Interviewer: The target is a nucleotidyltransferase family protein from a Lentisphaeria bacterium, and the binder is a nanobody.

Target sequence: MTQLDRLRLLKEDILRIVRKHNADKVYVFGSCARGEDTPESDVDLLVDFNQNASLFDQVYIQNEMHSLLECKVDVVSRRGLHPYIRRRVLAEAVEL

Starting nanobody: EVQLVESGGGLVQAGGSLRLSCVASGIIDPNGFRAWYRQPPGNERDWVATIRGDQTFYADSVKGRFTVSRDNAKNTLYLQMNSLEPEDTATYYCWDFSARIWGQGTLVTVSS

Predicted complex (target, then binder):
Amino acid sequence: MTQLDRLRLLKEDILRIVRKHNADKVYVFGSCARGEDTPESDVDLLVDFNQNASLFDQVYIQNEMHSLLECKVDVVSRRGLHPYIRRRVLAEAVEL
Amino acid sequence: EVQLVESGGGLVQAGGSLRLSCVASGIIDPNGFRAWYRQPPGNERDWVATIRGDQTFYADSVKGRFTVSRDNAKNTLYLQMNSLEPEDTATYYCWDFSARIWGQGTLVTVSS
């Protein structure tokens, strides 16, 4: 079972968390999206925040996801993607 | 500090059965994700089975032959292995997602 498989099992809970914190959609990127994950792998999430979101919403989501997924979760916003990785991240991202 | 200890491995003839145990010491989420992996000689570690709450999941190669279960009162994860084949020969490891730790492994050898 891959980390992406685990995320799909938890999809309803994941979407509930992001919608509670001024976000619309969630995507998986990085090793989990490429099928290169191990049980030790961190989970990388790309989140589409609406105009009302703040840095607190991103921190809240990251903390709640860590608790839900039982692993380290890195949350980035679409607008906050570093220019050097943006094209790669958007190309590999998988919508939940 | 959490530790996982596997046991129950050994030598068995093809068609035989074994039950593996993984005992956890310390605090572990009783409803969290736990998994069995195996590492065949000279190969990488492969996923075998996963349990979360009451849900179980299996690799295609073991479906119908292996059953994962747990006894939360004993902090123990089980793998019942039936209809064993030589290709099941491997070191079997348990993994806990919450504690992020492997056990030491237990060797299973299936002879023809």

Where is the site?

Designer: It spans the target's helical residues Q3, R6, L9, L10, L68 and L69 and loop residues M1, P39, E40, D42, E70 and K72. Numbering runs sequentially along each chain, following no antibody scheme. All structures here are computed, and effects on binding are inferred from them rather than measured.

Interviewer: Each trial mutates the incumbent, the best nanobody so far. What does T50M do?

Designer: T50, in CDR2, rests against the target's M1. Methionine is expected to hurt. No reliable binding pose emerges, perhaps because the longer side chain lacks room.

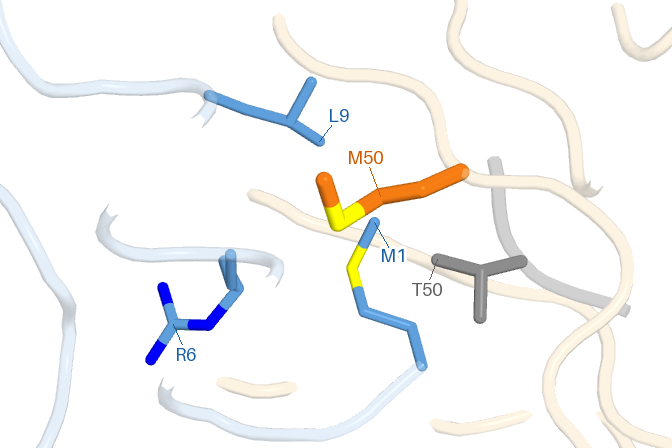
T50M beside target M1, R6 and L9, with the old side chain gray, the new one orange and target residues blue. In every panel, a dashed line is a polar contact in that particular model; the text follows the consensus of the predictions, so the two can differ.

Interviewer: How about F33R, T50S and R100H together?

Designer: F33 in CDR1 covers target R6 and L10, T50 meets M1, and R100 in CDR3 lies against E40, hydrogen-bonding to its backbone. The set is expected to hurt. Docking becomes uncertain; repulsion from target R6 is one possible cause.

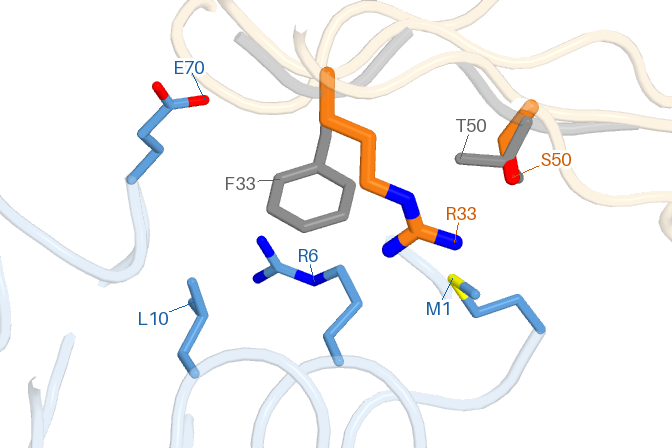
F33R and T50S overlaid on the earlier pose, near target M1, R6 and L10.

Interviewer: And D29E, G32E and F33L, all in CDR1?

Designer: D29 sits near the like-charged target E70, G32 grazes it, and F33 covers R6 and L10. These are expected to hurt. The placement is unreliable, plausibly because another acid faces E70 or because the ring is gone.

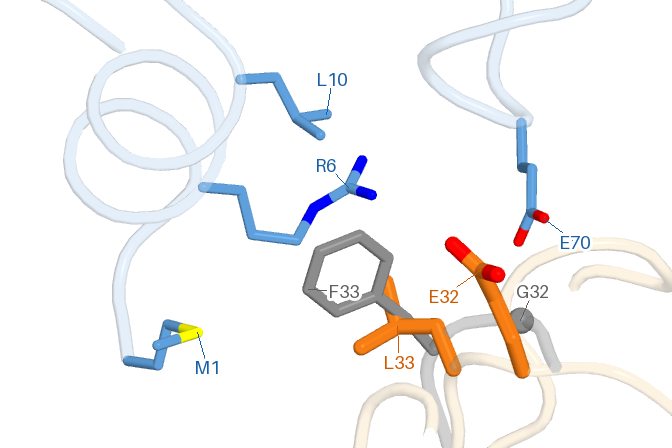
F33L and G32E overlaid on the earlier pose, near target R6, L10 and E70.

Interviewer: What about R100N alone?

Designer: R100 holds target E40, and replacing it is expected to hurt. No convincing complex forms; asparagine is probably too short to reach that backbone.

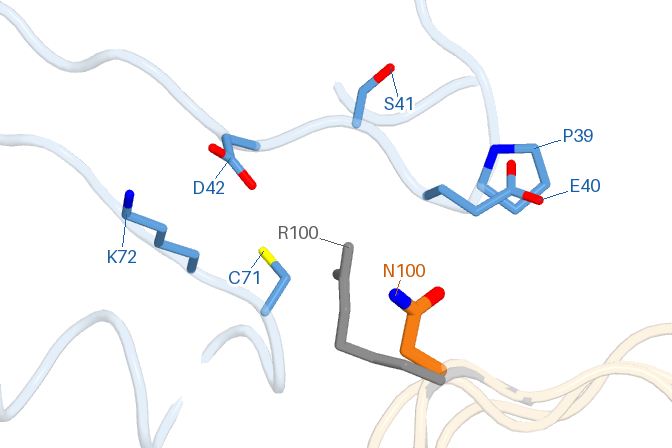
R100N overlaid on the earlier pose, near target E40 and D42.

Interviewer: What happens with F97Y?

Designer: F97, in CDR3, sits against target R6 and P39. Tyrosine is expected to help, and joins the incumbent. It touches the same residues, so contacts don't explain the gain, though a hydroxyl may suit these partly polar surroundings.

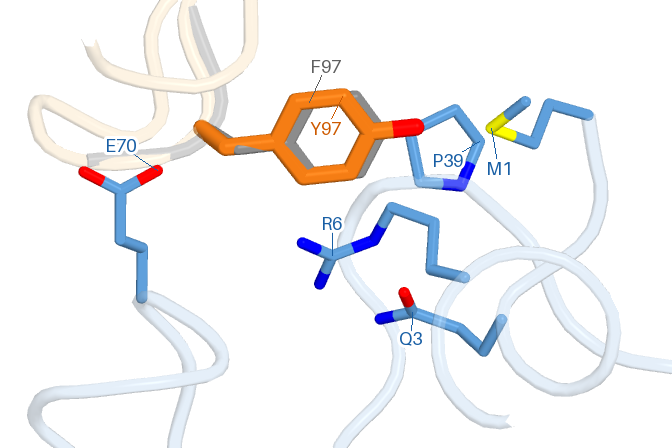
F97Y beside target Q3, R6 and P39.

Interviewer: And D29Y with W95F?

Designer: D29 neighbors target E70, while W95 in CDR3 lies on P39 and E40. The pair is expected to hurt. Y29 meets E70 and F95 keeps both partners; binder Y97 even gains a hydrogen bond to target M1's backbone, and binder R100 a salt bridge to target D42. The contacts leave the setback unexplained.

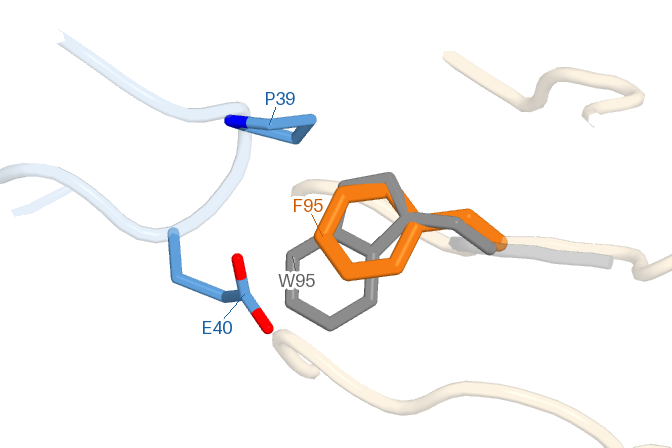
W95F beside target P39 and E40.

Interviewer: How do F33D and Y97I fare?

Designer: Both rings touch target R6. Y97 also meets P39, while F33 meets L10 and hydrogen-bonds through its backbone to E70. This is expected to hurt badly. No dependable pose remains, suggesting that at least one ring matters around R6.

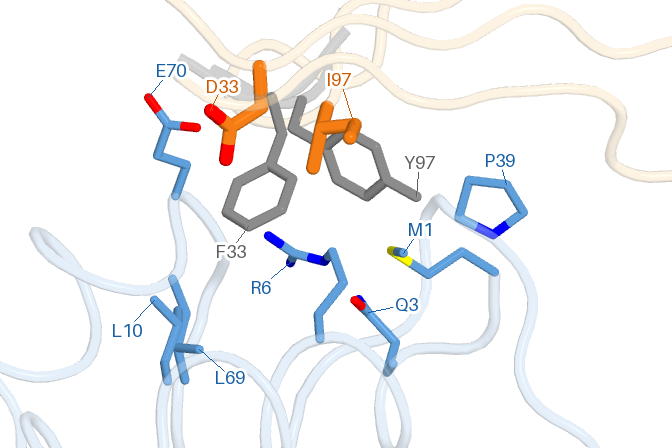
Y97I and F33D overlaid on the earlier pose, near target R6, L10 and P39.

Interviewer: And F33P by itself?

Designer: F33 has those same target partners, R6, L10 and E70. Proline is expected to hurt greatly. The nanobody finds no clear placement, probably because proline removes the aromatic surface and constrains the backbone.

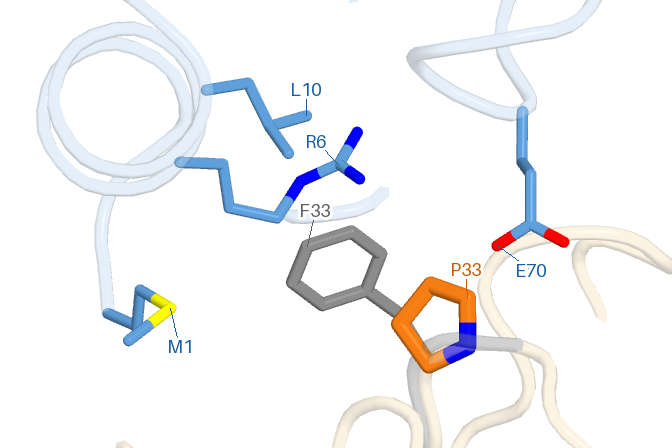
F33P overlaid on the earlier pose, near target R6, L10 and E70.

Interviewer: What does R52Y do in CDR2?

Designer: R52 only brushes target L10. Tyrosine is expected to make little difference, so the incumbent stays. The ring does settle against L10, apparently without net benefit.

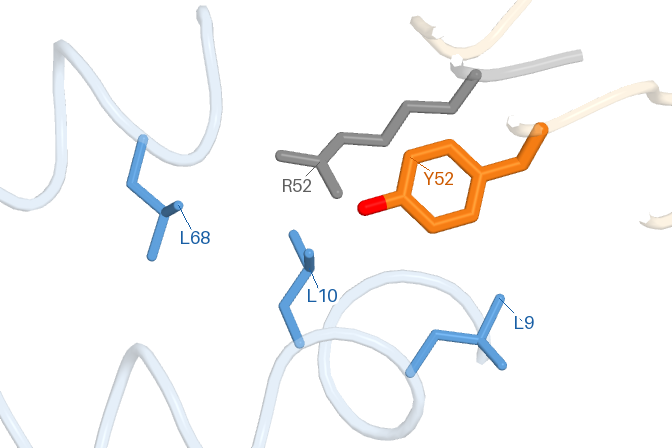
R52Y beside target L9, L10 and L68.

Interviewer: And R52Q?

Designer: Starting from that same glancing contact with target L10, glutamine is expected to hurt. The pose turns doubtful. So faint a contact hardly explains it, though the greater bulk of arginine or tyrosine may matter.

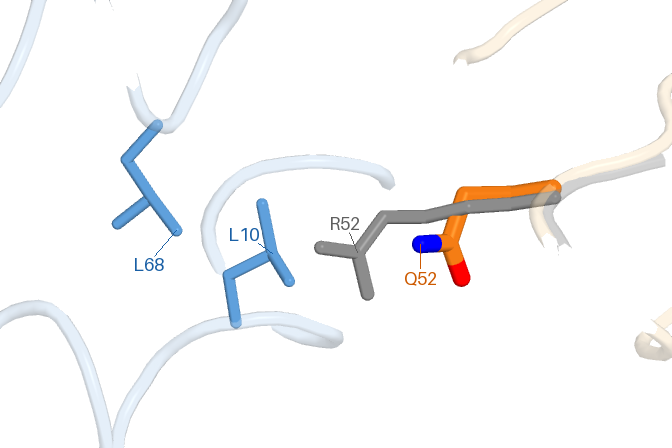
R52Q beside target L10 and L68.

Interviewer: Suppose R52Y comes with S98N?

Designer: R52 skims target L10, and S98 in CDR3 touches E70. Together they are expected to hurt. Docking is uncertain, and since R52Y alone is neutral, suspicion falls on S98N or the pairing.

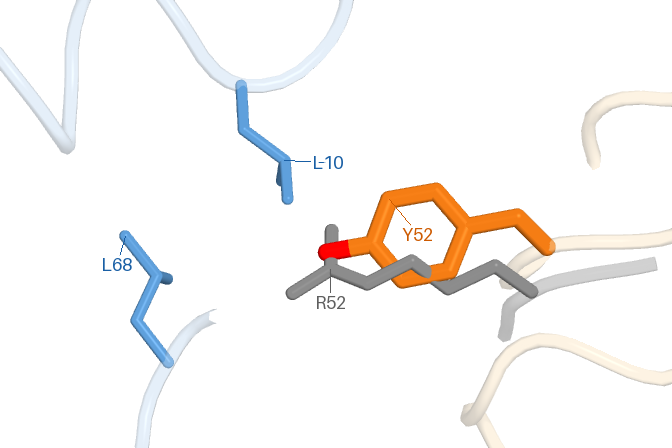
R52Y beside target L10 and L68.

Interviewer: What about F33W, F57W and S98R?

Designer: F33 contacts target R6, L10 and E70, F57 in CDR2 covers M1 and L9, and S98 meets E70. This trial is expected to help greatly, and all three mutations carry forward. W33 keeps the old contacts, adds packing against target L69 and E70, and hydrogen-bonds to L68's backbone. W57 and R98 keep their predecessors' partners, while binder Y97 loses target P39. The broad indole at 33, with its NH donor, is a plausible cause, but no mutation is isolated.

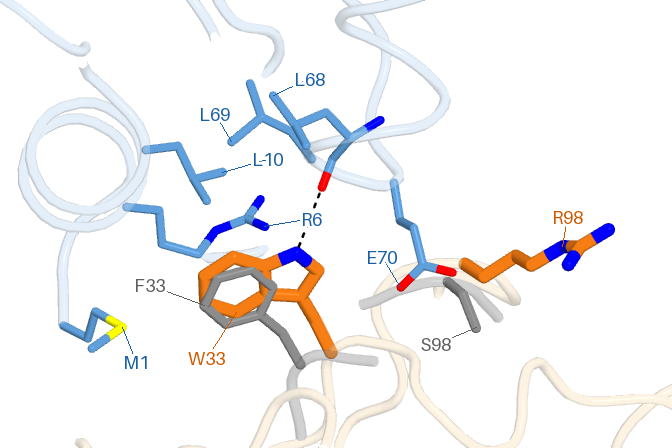
F33W and S98R beside target R6, L10, L68, L69 and E70.

Interviewer: And Q55G with A99N?

Designer: Neither Q55 in CDR2 nor A99 in CDR3 touches the target consistently. The pair is expected to help, and enters the incumbent. The new residues make no lasting contact either, but binder Y97 regains target P39, and framework W102 loses packing against target E40. The effect may be indirect, through loop shape.

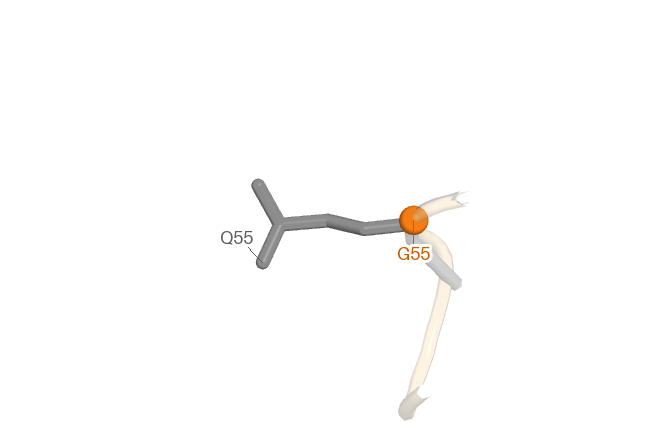
Q55G, with no target residue close enough to draw.

Interviewer: How about D29N, R52L and R98N?

Designer: D29 lies near target E70, R98 leans on it, and R52 grazes L10 and L68. Changing them is expected to hurt severely. No credible pose results. Shorter side chains at 52 or 98 could be responsible, but the effects can't be separated.

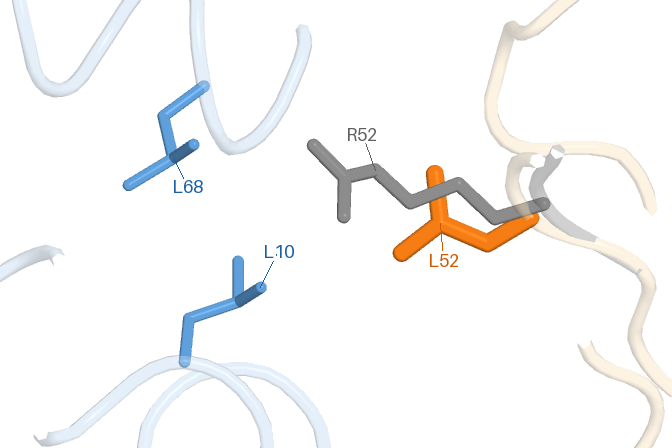
R52L overlaid on the earlier pose, near target L10 and L68.

Interviewer: What do D29Q and W33Y do?

Designer: D29 is beside target E70, and W33 spans R6, L10 and L68 through E70. They are expected to hurt a great deal. Q29 has no stable partner, Y33 retains only R6 and the backbone bond to E70, and binder Y97 loses a contact with E70. Tyrosine probably cannot bridge the target's leucines as tryptophan does.

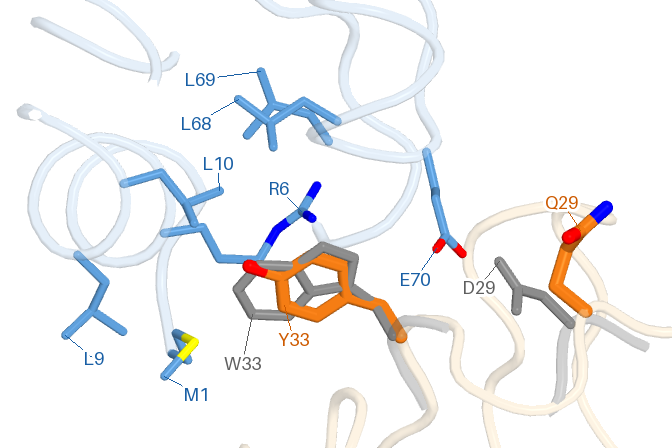
W33Y and D29Q beside target R6, L10, L68 and E70.

Interviewer: And W95F, Y97W and R98W in CDR3?

Designer: W95 touches target P39 and E40, Y97 touches R6, P39 and E70, and R98 touches E70. The combination is expected to hurt sharply. F95 and W98 keep those partners, while W97 drops E70 and adds a hydrogen bond to P39's backbone. Such modest changes don't account for the loss.

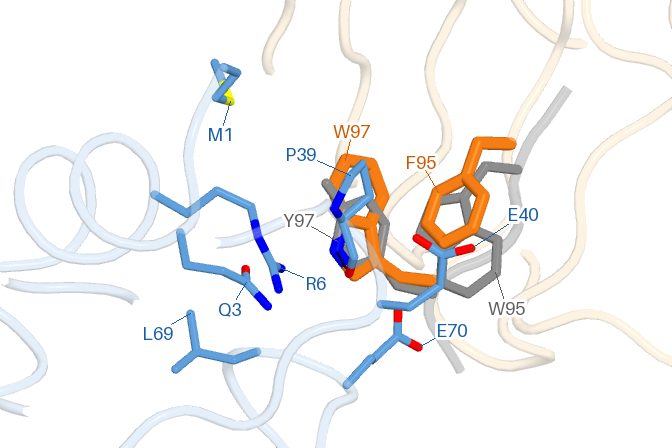
Y97W and W95F beside target R6, P39 and E40.

Interviewer: What about T50S with Y97R?

Designer: T50 meets target M1, and Y97 lies among R6, P39 and E70. These mutations are expected to hurt markedly. The complex is poorly defined, possibly because arginine puts positive charge against target R6.

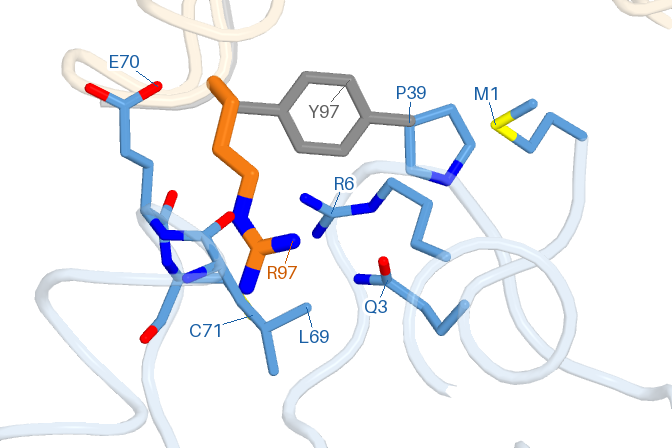
Y97R overlaid on the earlier pose, near target R6, P39 and E70.

Interviewer: And W57H with R98T?

Designer: W57 covers target M1 and L9, and R98 rests on E70. This pair is expected to hurt heavily. There is no trustworthy pose; smaller residues may cover those surfaces too thinly.

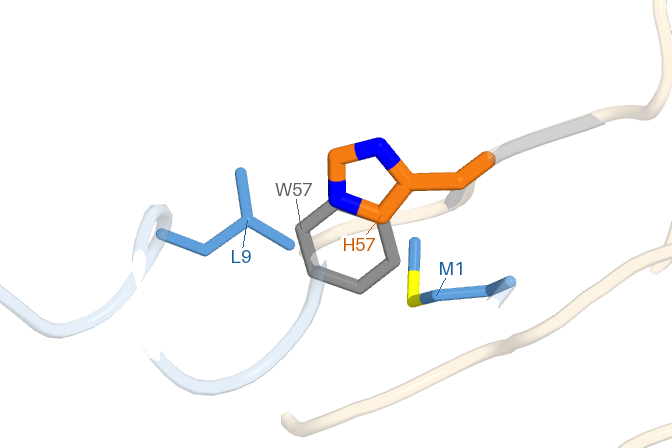
W57H overlaid on the earlier pose, near target M1 and L9.

Interviewer: How do G32N, R52K and R100Y fare?

Designer: G32 skims target E70, R52 skims L10 and L68, and R100 holds E40. The trio is expected to hurt greatly. The nanobody shifts: N32 meets target E70, K52 forms a salt bridge with it, and Y100 touches C71 and hydrogen-bonds to K72's backbone. Binder D29 leaves target E70, and binder Y97 leaves P39. The new contacts apparently cannot replace those lost.

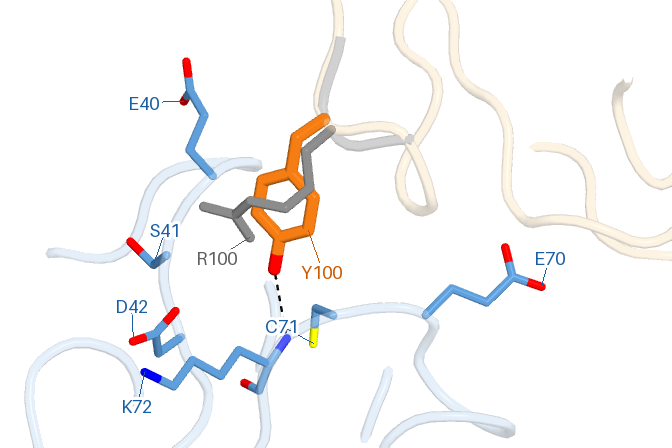
R100Y beside target E40, C71 and K72.

Interviewer: Which design is best overall?

Designer: The one carrying F33W, Q55G, F57W, F97Y, S98R and A99N. Its interface is confidently modelled, and its predicted binding is far better than the starting nanobody's.

Final sequence: EVQLVESGGGLVQAGGSLRLSCVASGIIDPNGWRAWYRQPPGNERDWVATIRGDGTWYADSVKGRFTVSRDNAKNTLYLQMNSLEPEDTATYYCWDYRNRIWGQGTLVTVSS

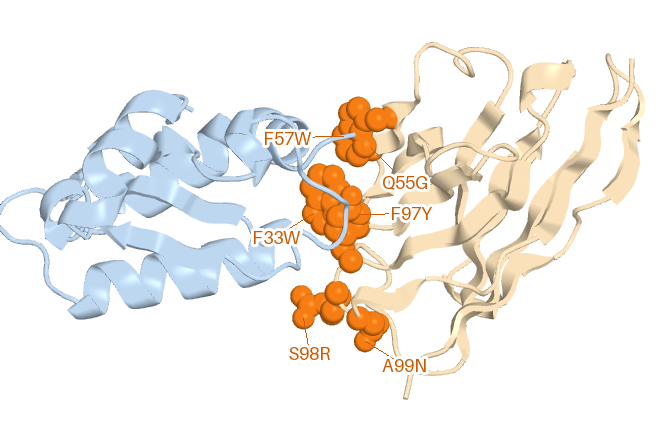
The final complex, with the target pale blue, the binder pale orange and side chains that differ from the start as orange spheres.

Interviewer: So what does this target want from a binder?

Designer: The predictions favor aromatics around target R6: tyrosine at binder position 97, and tryptophan at 33, where it reaches the leucines and donates a hydrogen bond to the target's backbone. Target M1 is covered by the binder's small T50, framework W47 and W57, which also meets L9. The target's P39 and E40 are held by a cluster of binder Y37, W95, W102 and the long R100. Binder R98 lies against target E70, though its benefit, like those of W33 and W57, appears only in combination. The same caution applies to binder G55 and N99, outside the contact surface.

The predictions disfavor proline at 33, methionine at 50, glutamine at 52 and asparagine at 100, along with combinations that strip the rings from 33 or 97 or shrink those at 57 or 95. Extra contacts alone are a poor guide, since variants with new salt bridges still fall behind, as does every combination that removes the apparent repulsion between binder D29 and target E70.